Student: How does an antibody grip a patch where aromatic and other nonpolar side chains lie among amides, charges and exposed backbone? My target is the UPF0102 protein DCW33_04365 from Pseudomonadota: MSQQQLVGQIGEWACVSYFVLVHHYHLIDKNYRCRAGEVDCIFSAQQTIIFTEVKTRTSGTYEHATASVDISKRKRILRTAEWFLQQYPFYGNRSTRFDVVVIMLNNLSIHWISDAFGDDTACHR

The starting antibody Fv is: VH: QVQLKESGPGLVAPSQSLSITCTVSGLSVSKYAANWVRQPPGKGLEWLGMITKKGSAYYNSTLKSRLSISKDNSKSQIFLKMNSLQTIDDARYYCVRGPVGSSTLAYWGQGTLVTVSA VL: QAVVTQESALTTSPGETVTLTCRSSTGAVGNINEANWVQEKPDHLFTGLIGATSDRVPGVPARFSGSLIGDKAALTITGAQTEDEAIYFCALTSFRNLVFGGGTKLTVL

The predicted pose of the binder on its target:
Amino acid sequence: MSQQQLVGQIGEWACVSYFVLVHHYHLIDKNYRCRAGEVDCIFSAQQTIIFTEVKTRTSGTYEHATASVDISKRKRILRTAEWFLQQYPFYGNRSTRFDVVVIMLNNLSIHWISDAFGDDTACHR
Amino acid sequence: QVQLKESGPGLVAPSQSLSITCTVSGLSVSKYAANWVRQPPGKGLEWLGMITKKGSAYYNSTLKSRLSISKDNSKSQIFLKMNSLQTIDDARYYCVRGPVGSSTLAYWGQGTLVTVSA
Amino acid sequence: QAVVTQESALTTSPGETVTLTCRSSTGAVGNINEANWVQEKPDHLFTGLIGATSDRVPGVPARFSGSLIGDKAALTITGAQTEDEAIYFCALTSFRNLVFGGGTKLTVL
């Protein structure tokens, strides 16, 4: 396992712990992959399914790090979410939300951007 | 308050088709998924399939070749069609839906009894 | 196809806490299986109690709760009442499918 892979795994588990323990979200799946792409974390919160991109940093400050996700990555995440809902159609009536979380391991901080993008945002920005 | 009412033929001849209509009052069917479930006499429940709020249908894999689920948003109706009925299809048939924003099995109709006989 | 297994019968008394379980033949039950709990009373009166494993249907009494316990979905009735005597079905979702358990007959004496 590379150092970079380990850093990513630590960041993802920090994200899961934060949302499950602090916000009482339910973890549906972690590192969901399908032919359309992948999503780092999938949570549910009562009436919402939340697809979360996790960015992990080991240096620098949050002010210098951008939480933005390029348009190509947004489209892959959106297609992956659509595929997930087709495979698990019982989630299909819930609202969907796409979050970005930046984990700063150097100072143990978590920066959460709720509703960071949507289908309209990805296609018409 | 959500109300669901199933309307079906009651008696069906062997090898014929079944059509059941679920009429939903109170809210538009375009906002909800709906399920069809049956209970044979003296037995447990069997899920037949569902239709999402967007109109995509999914079916119990063992029955898929015989089933069709559709809806008409303007009439607030959900339809079940089942082909090639036999006596093993004797059951009370239910439409079922969840609360707004949910696919859960929360709200049930009274069911309609279907009997397959000559 | 998955087999969903429930206790065939349980007996409790008014005021007692009882837990019904729901197991899958294909593995541990998780949040992705979105367990549903449904009550059947005479004559063919079905009421949804719990969806999405732990979400109480609006209007359902607070004594009904859903959870995951070990590898199973569970329905707990805290302070059972005589009107809770019924048959309880669980349903588990999986890949484009939903499977009911055989039902648990709860007797409240």

Tutor: It must cover the nonpolar surfaces while finding partners for the polar groups it buries. All structures and binding outcomes here are computed predictions, not measurements. Numbering is sequential along each chain, and residues not marked heavy-chain or light-chain are the target's.

Student: Light-chain Asn31 hydrogen-bonds to the Leu27 backbone and, through its own backbone, to Tyr91. What is the expected outcome of N31G?

Tutor: Probably improved binding, so it is kept. Glycine makes little contact, but light-chain Ile32 gains backbone hydrogen bonds with Ile28 and Tyr91, and light-chain Glu34 bonds to Tyr91. The loop may settle more comfortably.

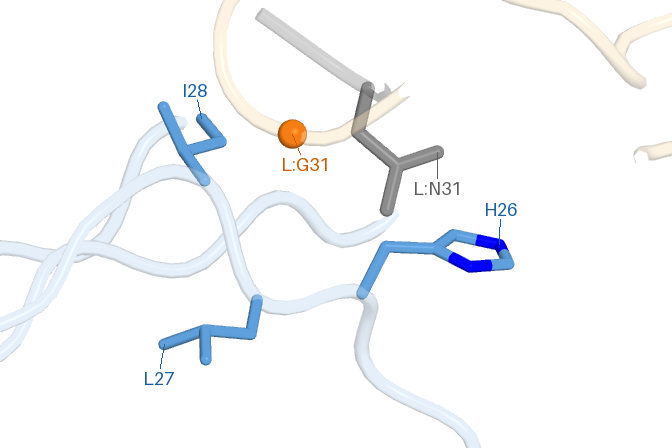
Light-chain N31G near His26, Leu27 and Ile28, with the old side chain gray, the new orange and target residues blue. Throughout, dashed lines are the polar contacts of just the one model drawn; the discussion ignores those that don't recur across predictions.

Student: Light-chain Arg96 bonds to the backbones of Gln86 and Gln87 and rests against Gln87 and Pro89. Does R96Q bring stronger binding than the best design so far?

Tutor: Yes, stronger binding is predicted, and it carries forward. Glutamine keeps those contacts, while heavy-chain Tyr58 gains a bond to the Gln86 backbone. The positive charge seems unnecessary.

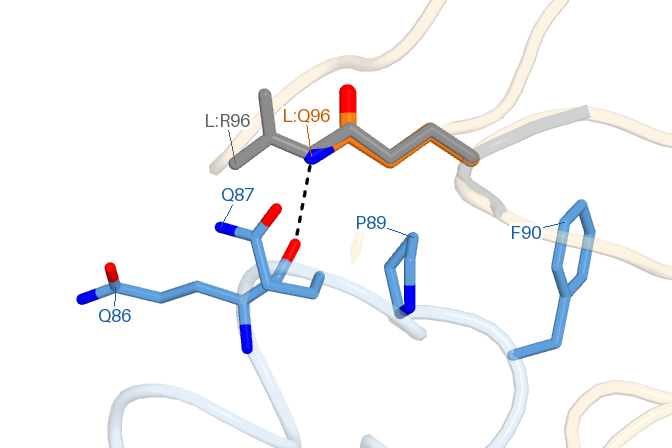
Light-chain R96Q with Gln86, Gln87, Pro89 and Phe90.

Student: Light-chain Gly31 only grazes Leu27, Ile28 and Tyr91. Should I expect G31M to boost binding?

Tutor: No, expect a steep decline. Methionine lies against Leu27 and Ile28, but light-chain Ile32 loses its backbone bond with Ile28. Perhaps this flexible side chain gives too little in return.

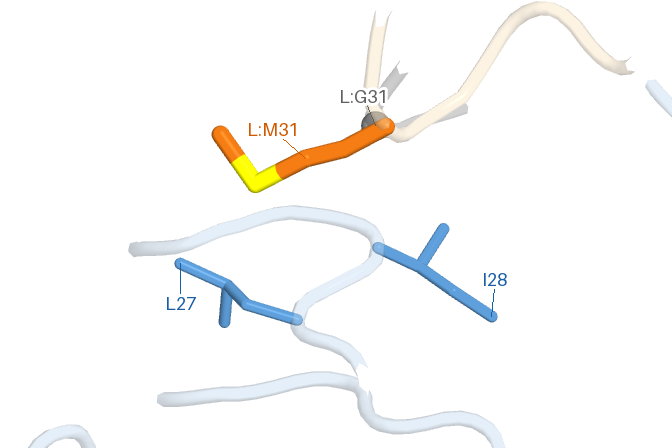
Light-chain G31M beside Leu27 and Ile28.

Student: Heavy-chain Tyr58 bonds to Gln86 and covers Pro89, while light-chain Ser94 skims Tyr88 and Phe90. Is the variant with heavy-chain Y58N and light-chain S94I worse at binding?

Tutor: Yes, it is predicted to be far worse. Asparagine reaches Pro89 but not Gln86, isoleucine finds no lasting contact, and heavy-chain Ser102 and Ser103 release Asn93 and Phe90. Either replacement could be responsible.

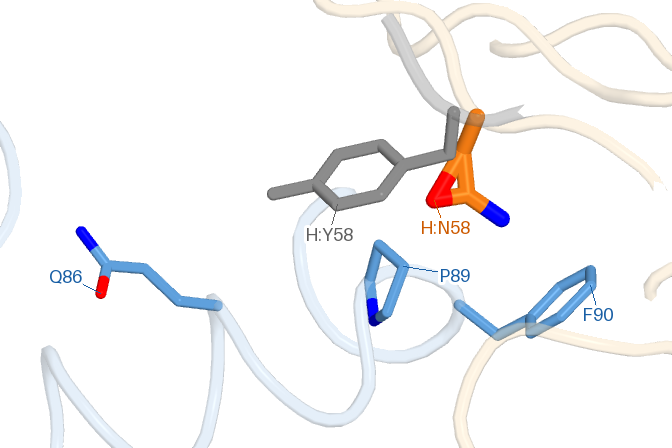
Heavy-chain Y58N with Gln86, Pro89 and Phe90.

Student: The heavy-chain Ser102 backbone bonds to Asn93, and light-chain Phe95 leans on Gln87 and Tyr88. Are heavy-chain S102A and light-chain F95N likely to make the binder stickier?

Tutor: No, likely unchanged, so neither is kept. The alanine backbone bonds to Arg94 instead, and asparagine retains Tyr88. Neither original side chain appears essential.

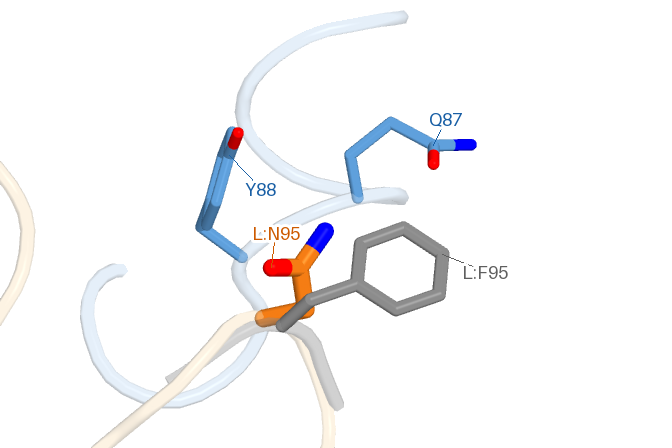
Light-chain F95N beside Gln87 and Tyr88.

Student: What is expected of light-chain F95H alone, at that same contact with Gln87 and Tyr88?

Tutor: Probably unchanged binding, so phenylalanine stays. Histidine keeps the packing and hydrogen-bonds to Gln87, but light-chain Gln96 loses its backbone bond to that residue. The two changes may cancel.

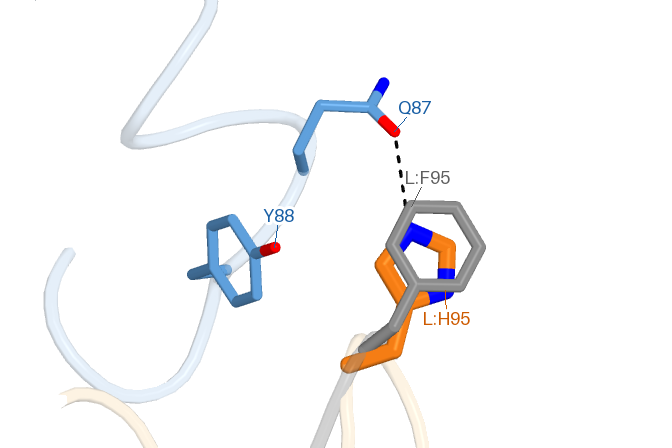
Light-chain F95H beside Gln87 and Tyr88.

Student: Heavy-chain Met50 sits against Pro89 and Phe90. Does M50R strengthen binding?

Tutor: No, predicted binding weakens sharply. The variant cannot be placed reliably on the target, so its contacts are unknown. Burying a charge against two nonpolar rings is plausibly costly.

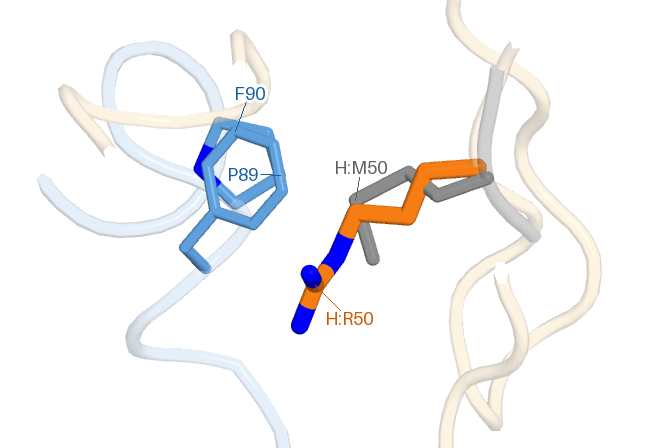
Heavy-chain M50R laid onto the earlier design's pose, with Pro89 and Phe90.

Student: Heavy-chain Tyr32 hardly reaches Asn93, and light-chain Ala52 just brushes Arg94. Should I expect a boost from heavy-chain Y32H with light-chain A52W?

Tutor: No, expect a decline. Histidine stays peripheral, and tryptophan meets Tyr91 and Arg94, but heavy-chain Ser102 and Ser103 lose Asn93 and Phe90. The added bulk may shift their loop, though neither replacement is isolated.

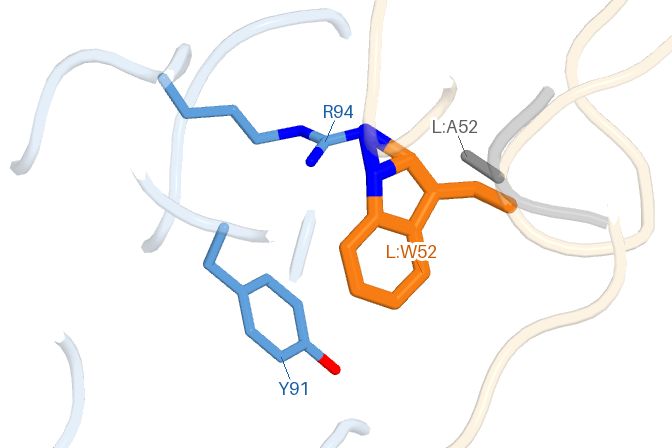
Light-chain A52W with Tyr91 and Arg94.

Student: Light-chain Ile32 nestles among Ile28, Phe84 and Tyr88, and light-chain Thr93 touches Phe90. Is the variant with I32Y and T93W worse at binding?

Tutor: Yes, it is modelled as worse. Tyrosine adds a bond to Asp29 but loses the backbone bonds to Ile28 and Tyr91. Tryptophan covers Pro89 and Phe90, while heavy-chain Trp47 and Met50 lose Phe90. Together the larger rings may displace useful contacts.

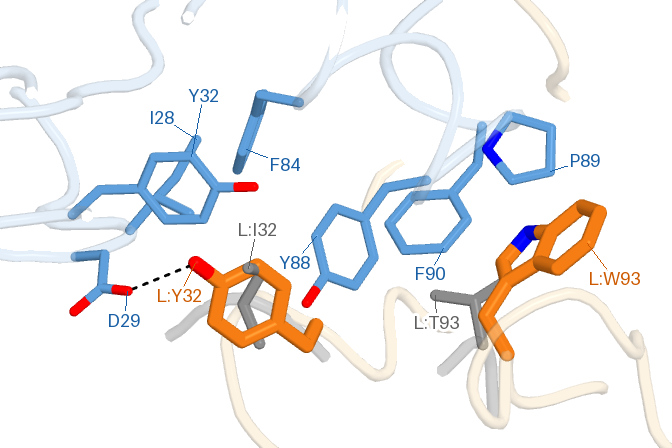
Light-chain I32Y and T93W with Ile28, Asp29, Phe84, Tyr88, Pro89 and Phe90.

Student: The heavy-chain Ala33 backbone bonds to Asn93, and heavy-chain Tyr58 holds Gln86 and Pro89. Are A33V and Y58R likely to make the binder stickier?

Tutor: No, likely much less sticky. Valine adds contact with Gly92 and Asn93. Arginine keeps the Gln86 bond but leaves Pro89, and light-chain Gln96 loses its Gln87 backbone bond. Removing the ring from Pro89 may matter, but valine could share the blame.

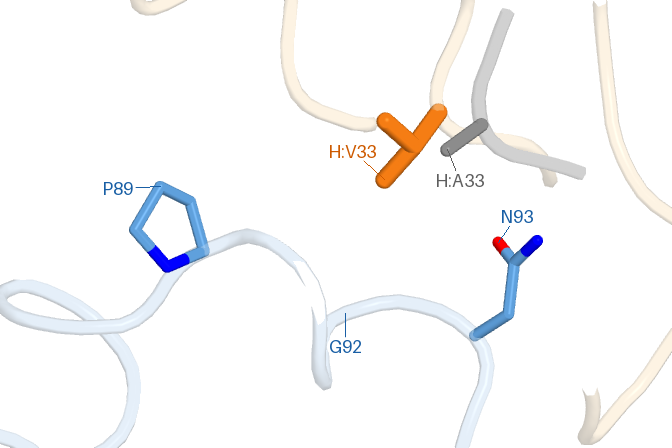
Heavy-chain A33V with Pro89, Gly92 and Asn93.

Student: Light-chain Ser54 grazes His26, and light-chain Phe95 still rests on Gln87 and Tyr88. What is the expected outcome of S54D with F95G?

Tutor: Probably improved binding, and both are kept. Aspartate hydrogen-bonds to His26, while glycine gives up most packing, and heavy-chain Tyr58 and light-chain Gln96 lose their bonds to Gln86 and Gln87 respectively. A carboxylate suits histidine and may outweigh those losses, although glycine's flexibility could also help.

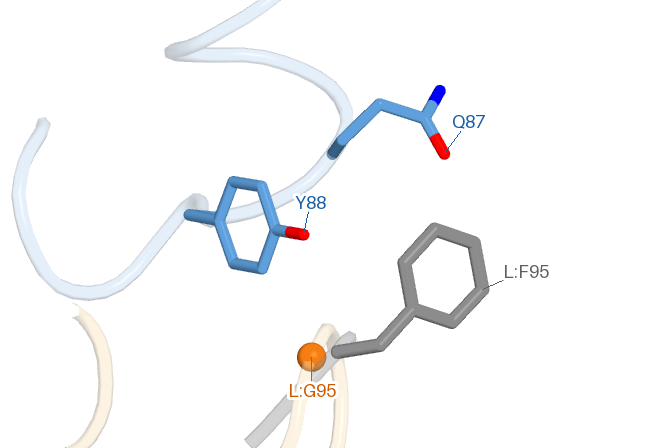
Light-chain F95G beside Gln87 and Tyr88.

Student: Heavy-chain Tyr58 covers Pro89, and light-chain Ile32 contacts Ile28, Asp29, Phe84, Tyr88 and Tyr91. Do heavy-chain Y58T and light-chain I32Q bring stronger binding?

Tutor: No, computed binding weakens greatly. Threonine scarcely reaches Pro89, and glutamine holds only Tyr88, with a hydrogen bond. Losing nonpolar contact at two places is a likely cause, in unknown shares.

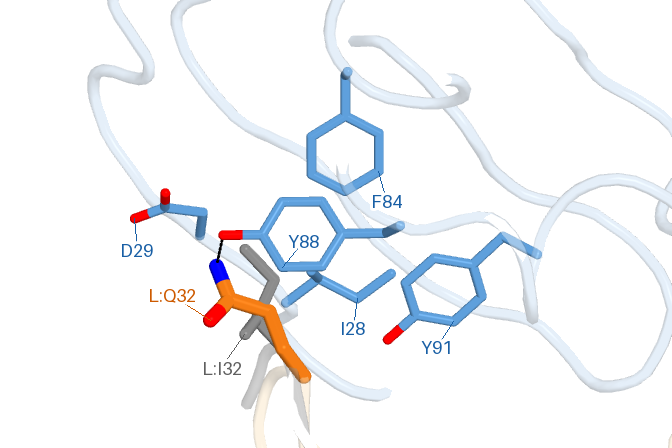
Light-chain I32Q with Ile28, Asp29, Phe84, Tyr88 and Tyr91.

Student: Heavy-chain Gly101 lightly brushes Gln46, Gln47, Asn93 and Arg94. Should I expect G101S to boost binding?

Tutor: No, expect about the same, so glycine stays. Serine meets Gln47, and heavy-chain Ser102 meets Arg94, but leaning on flexible polar side chains may earn little.

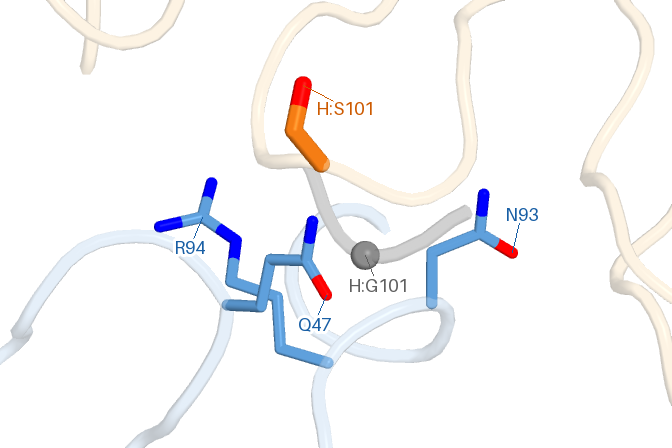
Heavy-chain G101S with Gln47, Asn93 and Arg94.

Student: Light-chain Ile32 occupies its nonpolar patch, while light-chain Glu34 bonds to Tyr91 and forms a salt bridge with Arg94. Is the variant with I32L and E34L worse?

Tutor: No, it is predicted to be equivalent, and is not adopted. Light-chain Leu32 keeps the packing without the backbone bonds, and light-chain Leu34 lies against Phe90 and Tyr91. Nonpolar contact may offset the lost polar interactions.

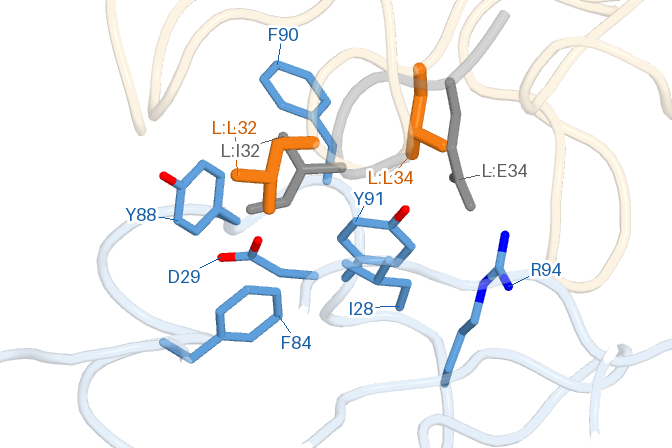
Light-chain I32L and E34L with Ile28, Phe84, Tyr88, Phe90, Tyr91 and Arg94.

Student: Light-chain Thr93 touches Phe90. Is T93F likely to make the binder stickier?

Tutor: No, likely unchanged, so threonine stays. Phenylalanine reaches both Phe90 and Tyr91, and heavy-chain contacts with Asn93 rearrange. The contacts do not explain why the extra packing brings no gain.

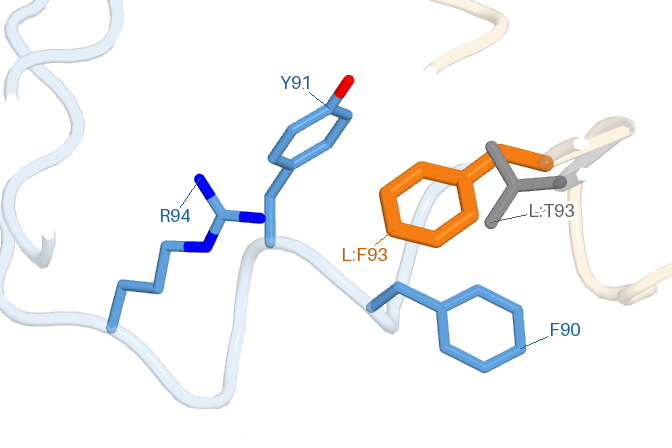
Light-chain T93F with Phe90, Tyr91 and Arg94.

Student: Heavy-chain Lys53 skims Gly92 and Asn93, as light-chain Gly31 does Leu27, Ile28 and Tyr91. What is expected of heavy-chain K53H with light-chain G31W?

Tutor: Probably improved binding, and both carry forward. Histidine rests on Asn93 and hydrogen-bonds to it, tryptophan covers His26 and Leu27, and light-chain Gln96 regains its Gln87 bond. Light-chain Ile32 loses Phe84 and, as with methionine, its Ile28 backbone bond. The broad indole ring, the histidine or both may repay that cost.

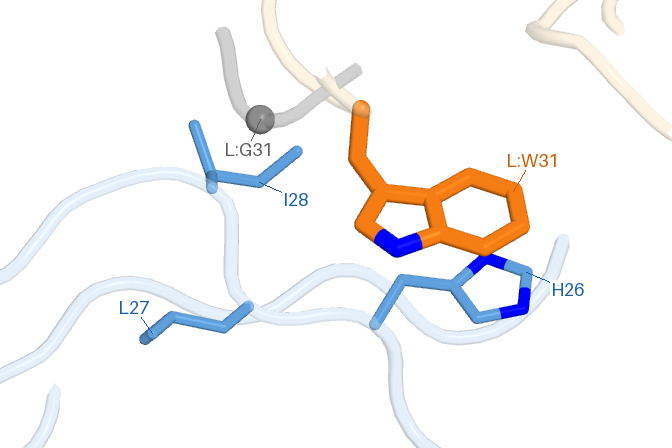
Light-chain G31W with His26, Leu27 and Ile28.

Student: Heavy-chain Thr52 hardly meets Pro89, and light-chain Trp31 now covers His26 and Leu27. Do heavy-chain T52W and light-chain W31S strengthen binding?

Tutor: No, predicted binding falls steeply. The new tryptophan touches Gly92, and serine meets Ile28 and bonds to Leu27 and Tyr91, much like the original asparagine. Backbone bonds from heavy-chain Lys31 to Asn93 and light-chain Gln96 to Gln87 disappear. Lost cover over His26, new bulk near Gly92 or both could be responsible.

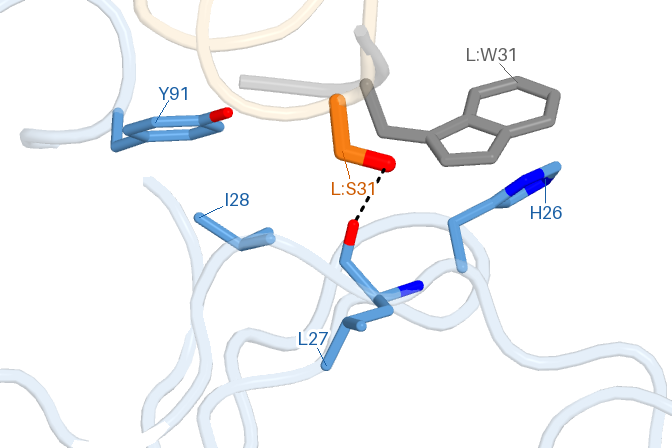
Light-chain W31S with His26, Leu27, Ile28 and Tyr91.

Student: Which design is best overall?

Tutor: The one with heavy-chain K53H and light-chain N31W, S54D, F95G and R96Q. It is predicted to bind far better than the start, with a confidently modelled interface: VH: QVQLKESGPGLVAPSQSLSITCTVSGLSVSKYAANWVRQPPGKGLEWLGMITHKGSAYYNSTLKSRLSISKDNSKSQIFLKMNSLQTIDDARYYCVRGPVGSSTLAYWGQGTLVTVSA VL: QAVVTQESALTTSPGETVTLTCRSSTGAVGWINEANWVQEKPDHLFTGLIGATDDRVPGVPARFSGSLIGDKAALTITGAQTEDEAIYFCALTSGQNLVFGGGTKLTVL

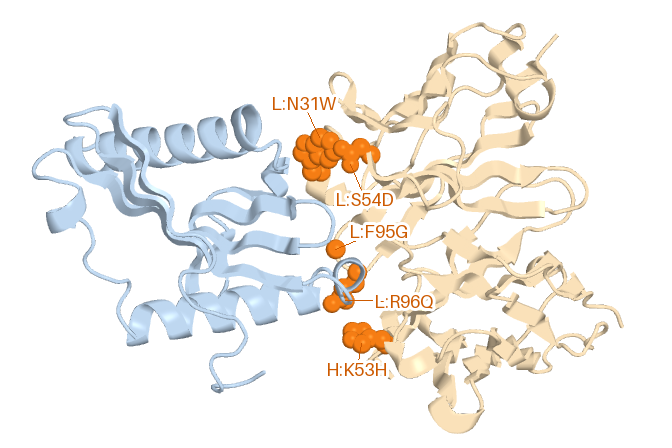
The final complex, with the target pale blue, the binder pale orange and side chains that differ from the start as orange spheres.

Student: What does this target want from a binder?

Tutor: The predictions favor nonpolar cover for Pro89 and Phe90, from heavy-chain Trp47, Met50 and Tyr58 and light-chain Thr93 and Leu98, plus a branched aliphatic residue at light-chain 32 against Ile28 and Tyr88.

Around that core they favor hydrogen-bonding partners: light-chain Gln96 for the Gln86 and Gln87 backbones, light-chain Asp54 for His26 and heavy-chain His53 for Asn93. Light-chain 31 does well with glycine or tryptophan, though the tryptophan, aspartate and histidine are supported only by paired replacements. Light-chain 95 is tolerant, and the salt bridge from light-chain Glu34 appears exchangeable for nonpolar contact.

They argue against arginine at heavy-chain 50, methionine at light-chain 31 and, on paired evidence, removing heavy-chain Tyr58 or adding large rings that disturb the cover on Phe90.